# Shaping a nanobody against a DUF4258 protein

A phenylalanine on a β-strand is the only aromatic residue at this site on a bacterial DUF4258 domain-containing protein. Around it, helices present a mix of aliphatic and polar side chains. The binder is a 126-residue nanobody.

Target sequence: MDILTIRKKIAAGNFNIVDHALTEAFKDGISVNDIIYCINNGKIIETYPSRKRCLIFSMLNLDIPLHVAVDYSSEEIDIMTAYIPDSRSWIKFQIRKRGKK

Starting nanobody: QVQLVESGGGLVQPGGSLRLSCAASGFTFSKSQMNWVRQPPGKGLEWVSGISGNGDVITYADSVEGRFTIIRDNDKKMVYLQMTSLKTEDTAVYYCAKDFYVFKIRGETHYIHDSEGQGTQVTVSS

The predicted pose of the binder on its target:
């Protein structure tokens, strides 16, 4: 799944935001507008083909990174979660630190 | 400050044509999805068409597909709606909208949008 196909589904209204994604985003002060911005202006940094999921990254403004997890297993995509990535777990908010830490 | 100014509406007979224009300013136009939405008399808003920032995604409501064409000009910061084969049910106030998106939560349809203009009246009357 490429980012252009995901963006086409967003533009066409073929997407759902699951309750968990909204709940977690609101805890961090992240709006639906921020989630859409991330998809339209970000890039895919991880792909999980067996689960038909990917992780999209963007900077919302000068200081706030955002990760959005997308499930593309059906015709409509699902926004599964959105969160501010922790710098302890990510290099430049894009490269997952693996192993013990 | 976002400004969107619609024009080009008017009175037209069924089967006629009109071209609506929207002049945009106050934001990075080429990065914003632009949309036309309409409000028929006594009814709620109805999404009509959308076009992505670089123009590679174009969408239409079923009721207008094949009759209406959305066009953007990023150099002039303009979006247009070319309407042909107009019907009386196309009568509405037409709005240009910035970053209008439709999505679902628990199967229910929701909208989000940043800004829209003041609208231009289209009247299709025999």
């Amino acid at each position: 799944m490429d980012i252009l196909t995901i963006r086409k589904k967003i533009a066409a209204g073929n997407f759902n935001i699951v309750d968990h994604a909204l709940t977690e985003a609101f805890k961090d002060g992240i709006s639906v507008n921020d989630i859409i911005y991330c998809i339209n202006n970000g890039k895919i940094i991880e792909t999980y083909p067996s689960r038909k999921r990917c992780l999209i990254f963007s900077m919302l403004n000068l200081d706030i990174p955002l990760h959005v997890a997308v499930d593309y297993s059906s015709e409509e995509i699902d926004i599964m979660t959105a969160y501010i990535p922790d710098s302890r777990s990510w290099i430049k908010f894009q490269i997952r630190k693996r192993g013990k830490k | 400050q976002v400004q969107l100014v619609e024009s080009g509406g008017g009175l037209v007979q069924p089967g006629g044509s009109l071209r609506l224009s929207c002049a945009a300013s106050g934001f990075t136009f080429s990065k914003s999805q632009m949309n036309w939405v309409r409000q028929p008399p006594g009814k709620g808003l109805e999404w009509v068409s959308g076009i992505s920032g670089n123009g590679d995604v174009i969408t239409y409501a079923d009721s207008v597909e094949g009759r209406f064409t959305i066009i953007r000009d990023n150099d002039k910061k303009m979006v247009y709606l070319q309407m042909t084969s107009l019907k009386t049910e196309d009568t509405a106030v037409y709005y240009c909208a910035k970053d209008f998106y439709v999505f679902k939560i628990r199967g229910e349809t929701h909208y989000i949008h940043d800004s829209e203009g003041q609208g231009t009246q289209v009247t299709v009357s025999s």

All structures and effects on binding here are computed predictions, not measurements. Residues are numbered sequentially along each chain, not by an antibody scheme. Each round makes substitutions in the best design so far, the incumbent, and is judged against it.

## Round 1: F103M

How does F103M look for binding?

Result: Very poor; predicted binding deteriorates sharply. Binder Phe103, in the long CDR3 loop, rests against target Phe15, Ile17 and Val32. With methionine, the nanobody cannot be placed reliably. Methionine is also hydrophobic, so the patch may need the breadth and rigidity of a ring.

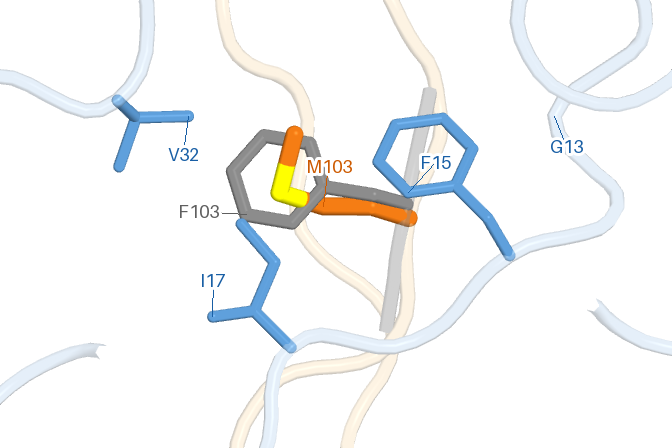
F103M beside target Phe15, Ile17 and Val32, with the old side chain gray, the new one orange and target residues blue. Here and below, any dashes link polar atoms that lie close in one sampled model; the discussion ignores those that don't recur across predictions.

## Round 2: F103N/R106N

In which direction does F103N/R106N shift affinity?

Result: Downward; predicted affinity drops steeply. Asparagine puts a small polar group where binder Phe103 meets hydrophobic residues, and it lacks the charge behind binder Arg106's salt bridge to target Asp19. No convincing complex emerges, and either loss could be responsible.

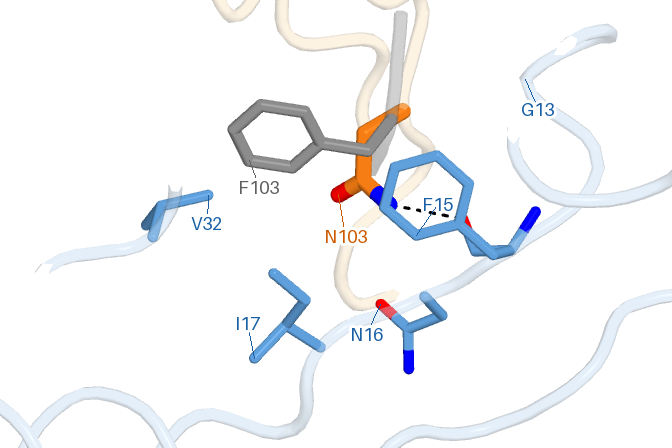
F103N with target Phe15, Ile17 and Val32.

## Round 3: K104L

Does K104L improve, impair or maintain binding?

Result: It is predicted to impair binding severely. Binder Lys104 makes backbone hydrogen bonds with target Phe15 and Ile17, and a salt bridge with target Glu76. Leucine could in principle keep the backbone bonds, yet its binding mode is uncertain, which suggests that the lysine side chain matters.

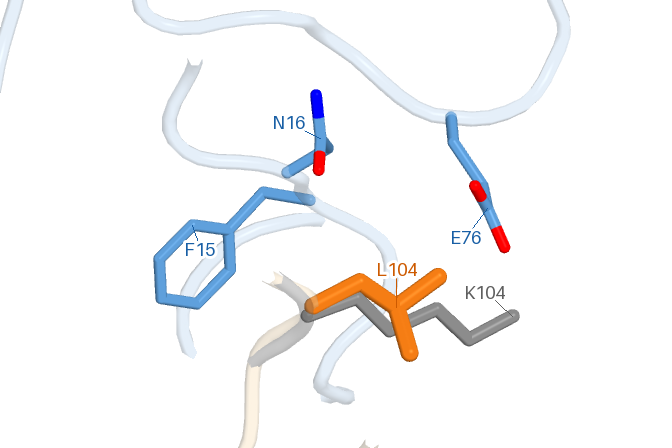
K104L with target Phe15, Asn16 and Glu76.

## Round 4: K104Y

Which label fits K104Y: beneficial, detrimental or neutral?

Result: Strongly detrimental in the prediction. Tyrosine can donate a hydrogen bond, but it is bulky and offers target Glu76 no positive charge. As with leucine, no dependable arrangement is found, plausibly because the salt bridge is lost.

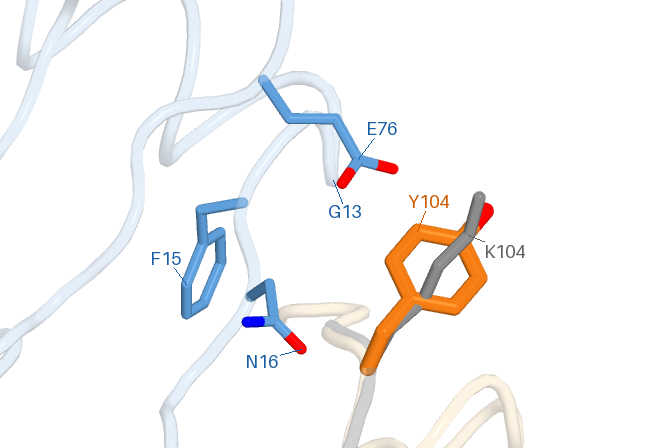
K104Y near target Phe15, Asn16 and Glu76.

## Round 5: V57I

What is the outlook for binding with V57I?

Result: Promising; predicted binding improves. Binder Val57, in CDR2, lies against Lys8 and Ala11 on a target helix, whereas isoleucine lies against Arg7 and Lys8. Its extra carbon may better reach the hydrocarbon stems of these charged residues. V57I is carried forward.

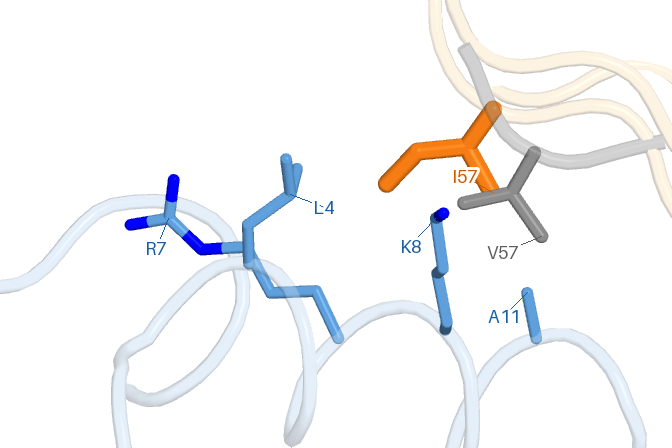
V57I with target Leu4, Arg7, Lys8 and Ala11.

## Round 6: I57Q/I112M

Which way does I57Q/I112M move affinity?

Result: Far downward, by prediction. In the incumbent, Ile57 meets target Arg7 and Lys8, while Ile112 in CDR3 meets target Val32, Asn33 and Ile36. The variant has no trustworthy placement. Both replacements are longer and more flexible and may pack less snugly, but their effects cannot be separated.

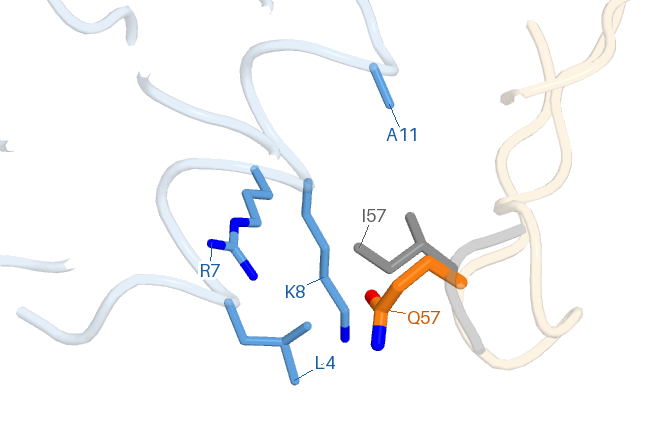
I57Q laid onto the earlier design's pose, near target Arg7 and Lys8.

## Round 7: D56V/F103L

Is D56V/F103L likely to improve, impair or maintain binding?

Result: It greatly impairs modelled binding. Binder Asp56 only grazes target Leu4, whereas binder Phe103 sits against target Phe15, Ile17 and Val32. The variant's contacts are unresolved. Losing the ring is the likelier cause, given F103M, though D56V may contribute.

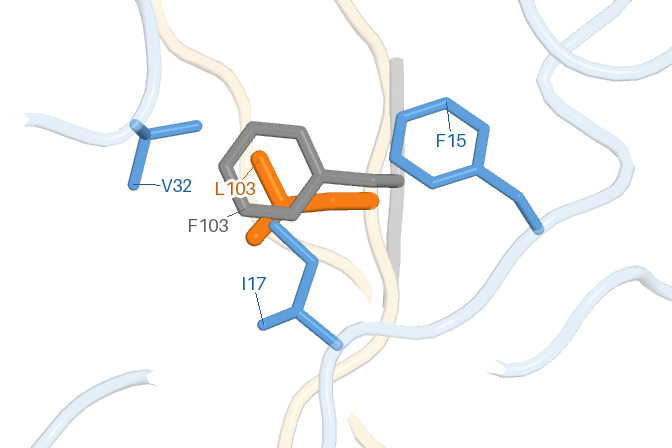
F103L with target Phe15, Ile17 and Val32.

## Round 8: I57G/K104R

Is I57G/K104R beneficial, detrimental or neutral?

Result: Highly detrimental to predicted binding. Glycine removes the side chain that leans on target Arg7 and Lys8. Arginine keeps a positive charge for target Glu76 but changes its reach and shape. No reliable complex results, and with glycine present, arginine cannot be judged alone.

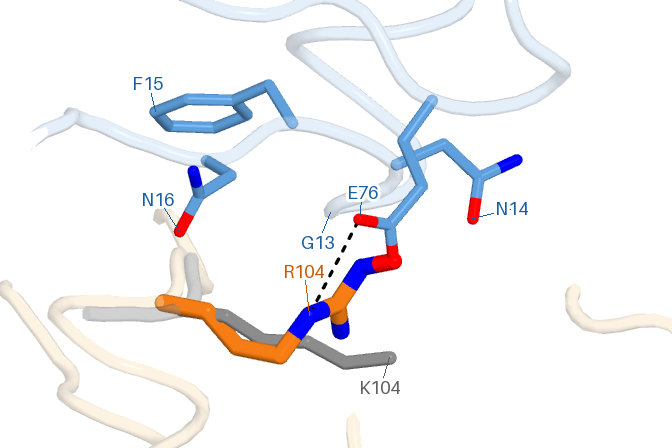
K104R with target Phe15, Asn16 and Glu76.

## Round 9: T59L/K104Q

How does binding look with T59L/K104Q?

Result: Poor; computed binding deteriorates greatly. Binder Thr59, at the edge of CDR2, contacts target Ala11 and Ala12, where leucine may be too large. Glutamine has much of lysine's length but cannot form the salt bridge to target Glu76. Either could explain why the variant finds no clear position.

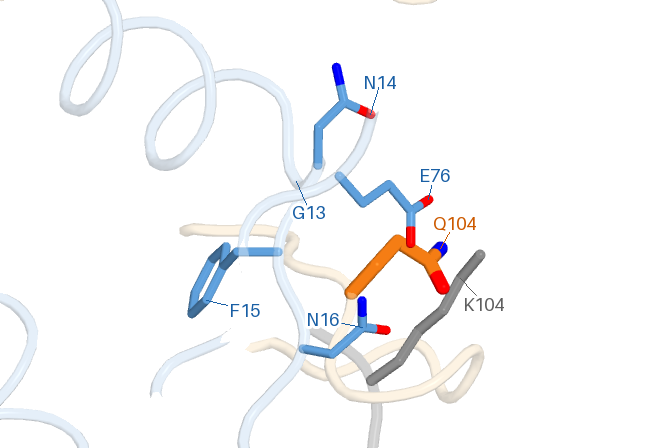
K104Q laid onto the earlier design's pose, near target Phe15, Asn16 and Glu76.

## Round 10: I57P/I112M

Where does I57P/I112M send affinity?

Result: Downward; a large drop is expected. Proline constrains the backbone where binder Ile57 meets target Arg7 and Lys8, and methionine replaces a branched side chain against target Val32, Asn33 and Ile36. The new interface is uncertain. I112M also appears in round 6, but both times position 57 changes with it.

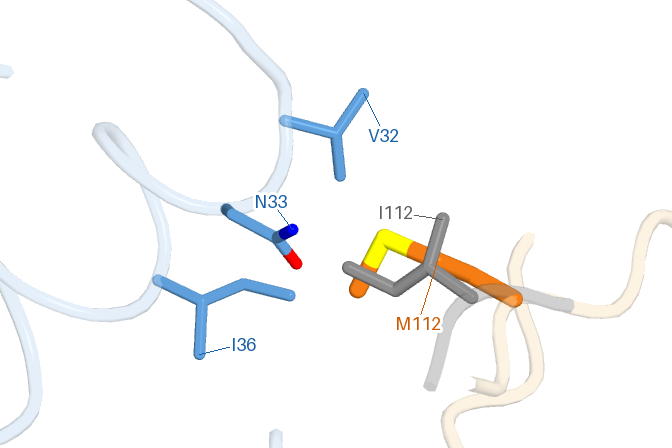
I112M with target Val32, Asn33 and Ile36.

## Round 11: Q33N/T59V

Would Q33N/T59V improve, impair or maintain binding?

Result: It is predicted to improve binding. In CDR1, binder Gln33 brushes target Ala11, and its replacement brushes target Asn40 instead. Binder Val59 keeps threonine's contacts with target Ala11 and Ala12. Trading a hydroxyl for a methyl plausibly suits these alanines, though neither substitution is tested alone. Both join the incumbent.

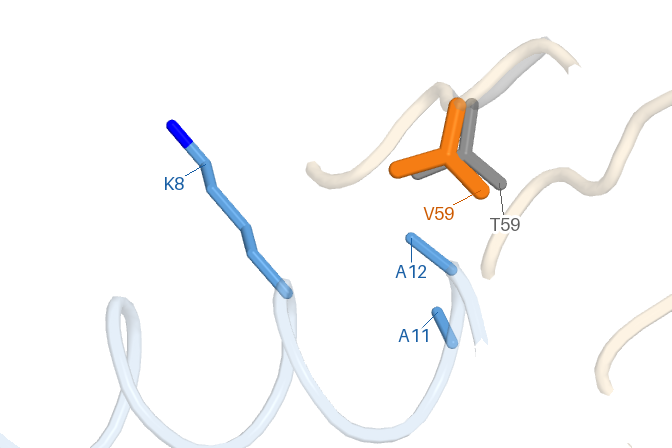
T59V with target Lys8, Ala11 and Ala12.

## Round 12: D56L/K104H

Which describes D56L/K104H: beneficial, detrimental or neutral?

Result: Detrimental, with a large predicted loss. Binder Asp56 has only a glancing contact with target Leu4, so suspicion falls mainly on position 104. Histidine is shorter than lysine and mostly uncharged, probably a poor partner for target Glu76. There is no dependable structure to confirm this.

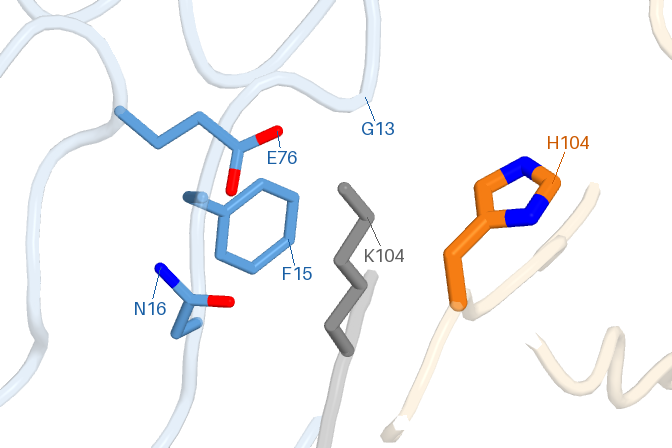
K104H laid onto the earlier design's pose, near target Phe15, Asn16 and Glu76.

## Round 13: I105V/H113S

How does I105V/H113S look for binding?

Result: Promising; modelled binding improves. Binder Val105 rests on target Leu22 just as isoleucine does, and neither histidine nor serine at binder position 113 touches the target consistently. The contacts do not explain the gain. Both CDR3 substitutions are carried forward.

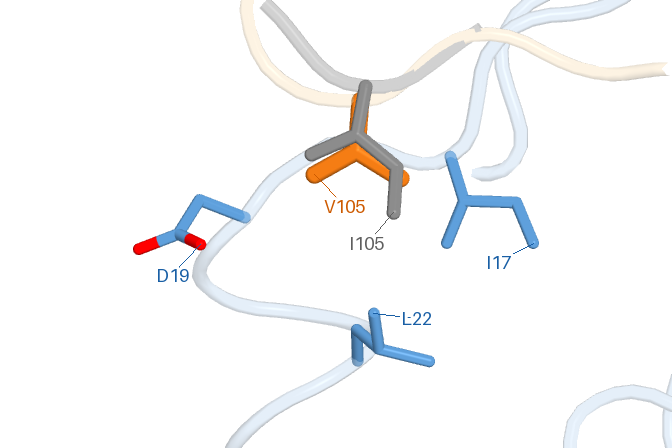
I105V with target Ile17, Asp19 and Leu22.

## Round 14: N33M/F103Y

In which direction does N33M/F103Y shift affinity?

Result: Neither; predicted affinity is about unchanged. Binder Tyr103 keeps the ring's contacts with target Phe15, Ile17 and Val32, supporting an aromatic preference. Binder position 33 trades a faint contact with target Asn40 for packing against target Ala11, which binder Tyr101 now also meets. The two substitutions could offset each other, and neither is kept.

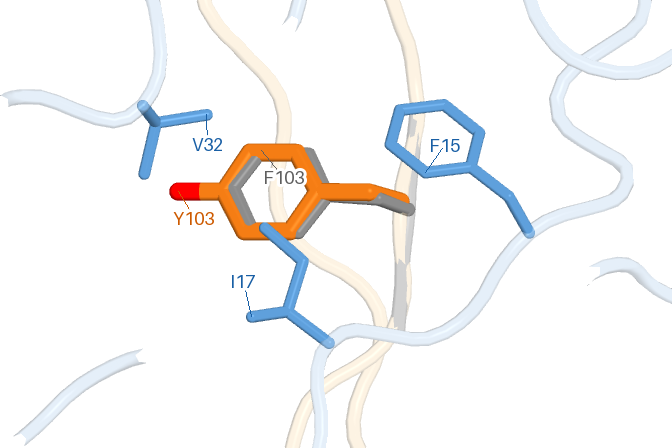
F103Y with target Phe15, Ile17 and Val32.

## Round 15: N33E

Does N33E improve, impair or maintain binding?

Result: It is expected to impair binding. Binder Asn33 skims target Asn40, while glutamate skims target Ala11. Such light contacts explain little, although a negative charge with no evident partner may be costly beside a nonpolar surface. The incumbent stands.

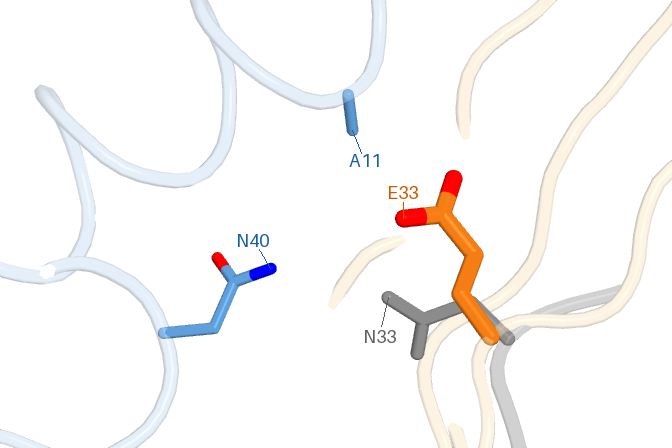
N33E with target Ala11 and Asn40.

## Round 16: V102I/F103V

Should V102I/F103V be labelled beneficial, detrimental or neutral?

Result: Severely detrimental in the prediction. Binder position 102 stays marginal, grazing target Gly13 and Phe15 and now Ala12. Binder Val103 still reaches target Phe15, Ile17 and Val32. However, binder Lys104 loses its backbone bond to target Phe15, and binder Ile112 loses its packing against target Val32 and Asn33. The smaller residue at 103 may make the loop settle differently, though V102I could share the blame.

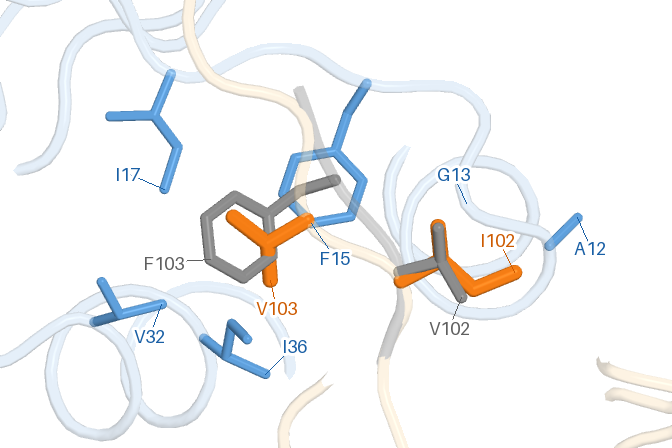
V102I/F103V with target Gly13, Phe15, Ile17 and Val32.

## Round 17: V102L/I112A

What is the outlook for binding with V102L/I112A?

Result: Poor; predicted binding deteriorates. Binder Leu102, like valine, hardly meets target Gly13 and Phe15. Binder Ala112 only just reaches target Val32 and Asn33, where isoleucine fits closely. That loss probably outweighs a new contact between binder Tyr101 and target Ala11, although I112A is not isolated. Neither substitution is kept.

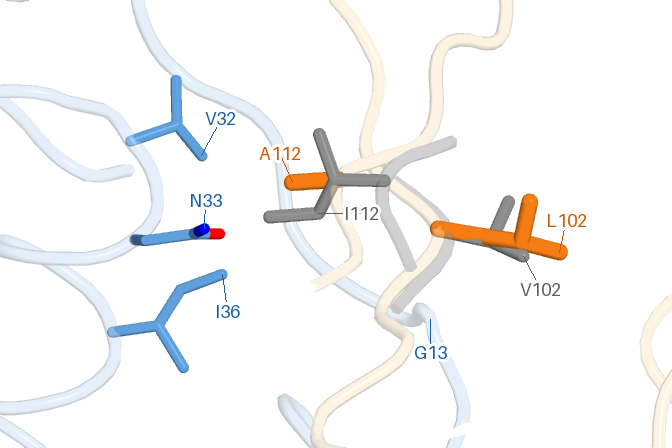
V102L/I112A with target Gly13, Val32, Asn33 and Ile36.

## The resulting design: Q33N/V57I/T59V/I105V/H113S

The best design is the incumbent from round 13, which also carries the substitutions of rounds 5 and 11. It is predicted to bind far better than the starting nanobody, and its interface is modelled with confidence.

Final sequence: QVQLVESGGGLVQPGGSLRLSCAASGFTFSKSNMNWVRQPPGKGLEWVSGISGNGDIIVYADSVEGRFTIIRDNDKKMVYLQMTSLKTEDTAVYYCAKDFYVFKVRGETHYISDSEGQGTQVTVSS

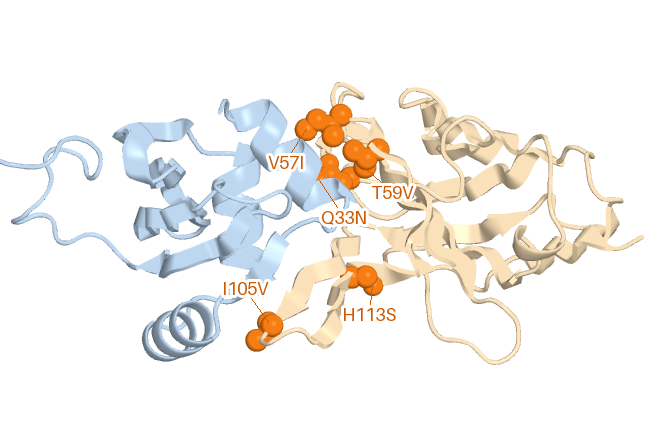
The whole final complex, with the target pale blue, the binder pale orange and side chains that differ from the start as orange spheres.

## What this target wants from a binder

The predictions favor a CDR3 loop paired backbone to backbone with target Phe15 and Ile17. Binder position 103 appears to need an aromatic ring against those residues and target Val32: phenylalanine, or perhaps tyrosine. Position 104 favors lysine, which reaches target Glu76.

Around this core, the predictions favor branched hydrophobic side chains. Binder Ile57 covers target Leu4, Arg7 and Lys8, binder Val59 covers target Ala11 and Ala12, binder Val105 meets target Leu22, and binder Ile112 meets target Val32 and Asn33.

Other modelled contacts look worth preserving, though none is tested alone. Binder Arg106 forms a salt bridge with target Asp19, binder Trp47 rests on target Ala12, and binder Tyr101 lies against target Ile10 and Ile36 while hydrogen bonding to Asn40.

The predictions argue against removing the ring at binder position 103, replacing the lysine at 104 or placing glutamate at 33. Less certainly, they disfavor glycine, proline or glutamine at 57 and methionine or alanine at 112. They favor keeping the core intact and making small, conservative substitutions around it.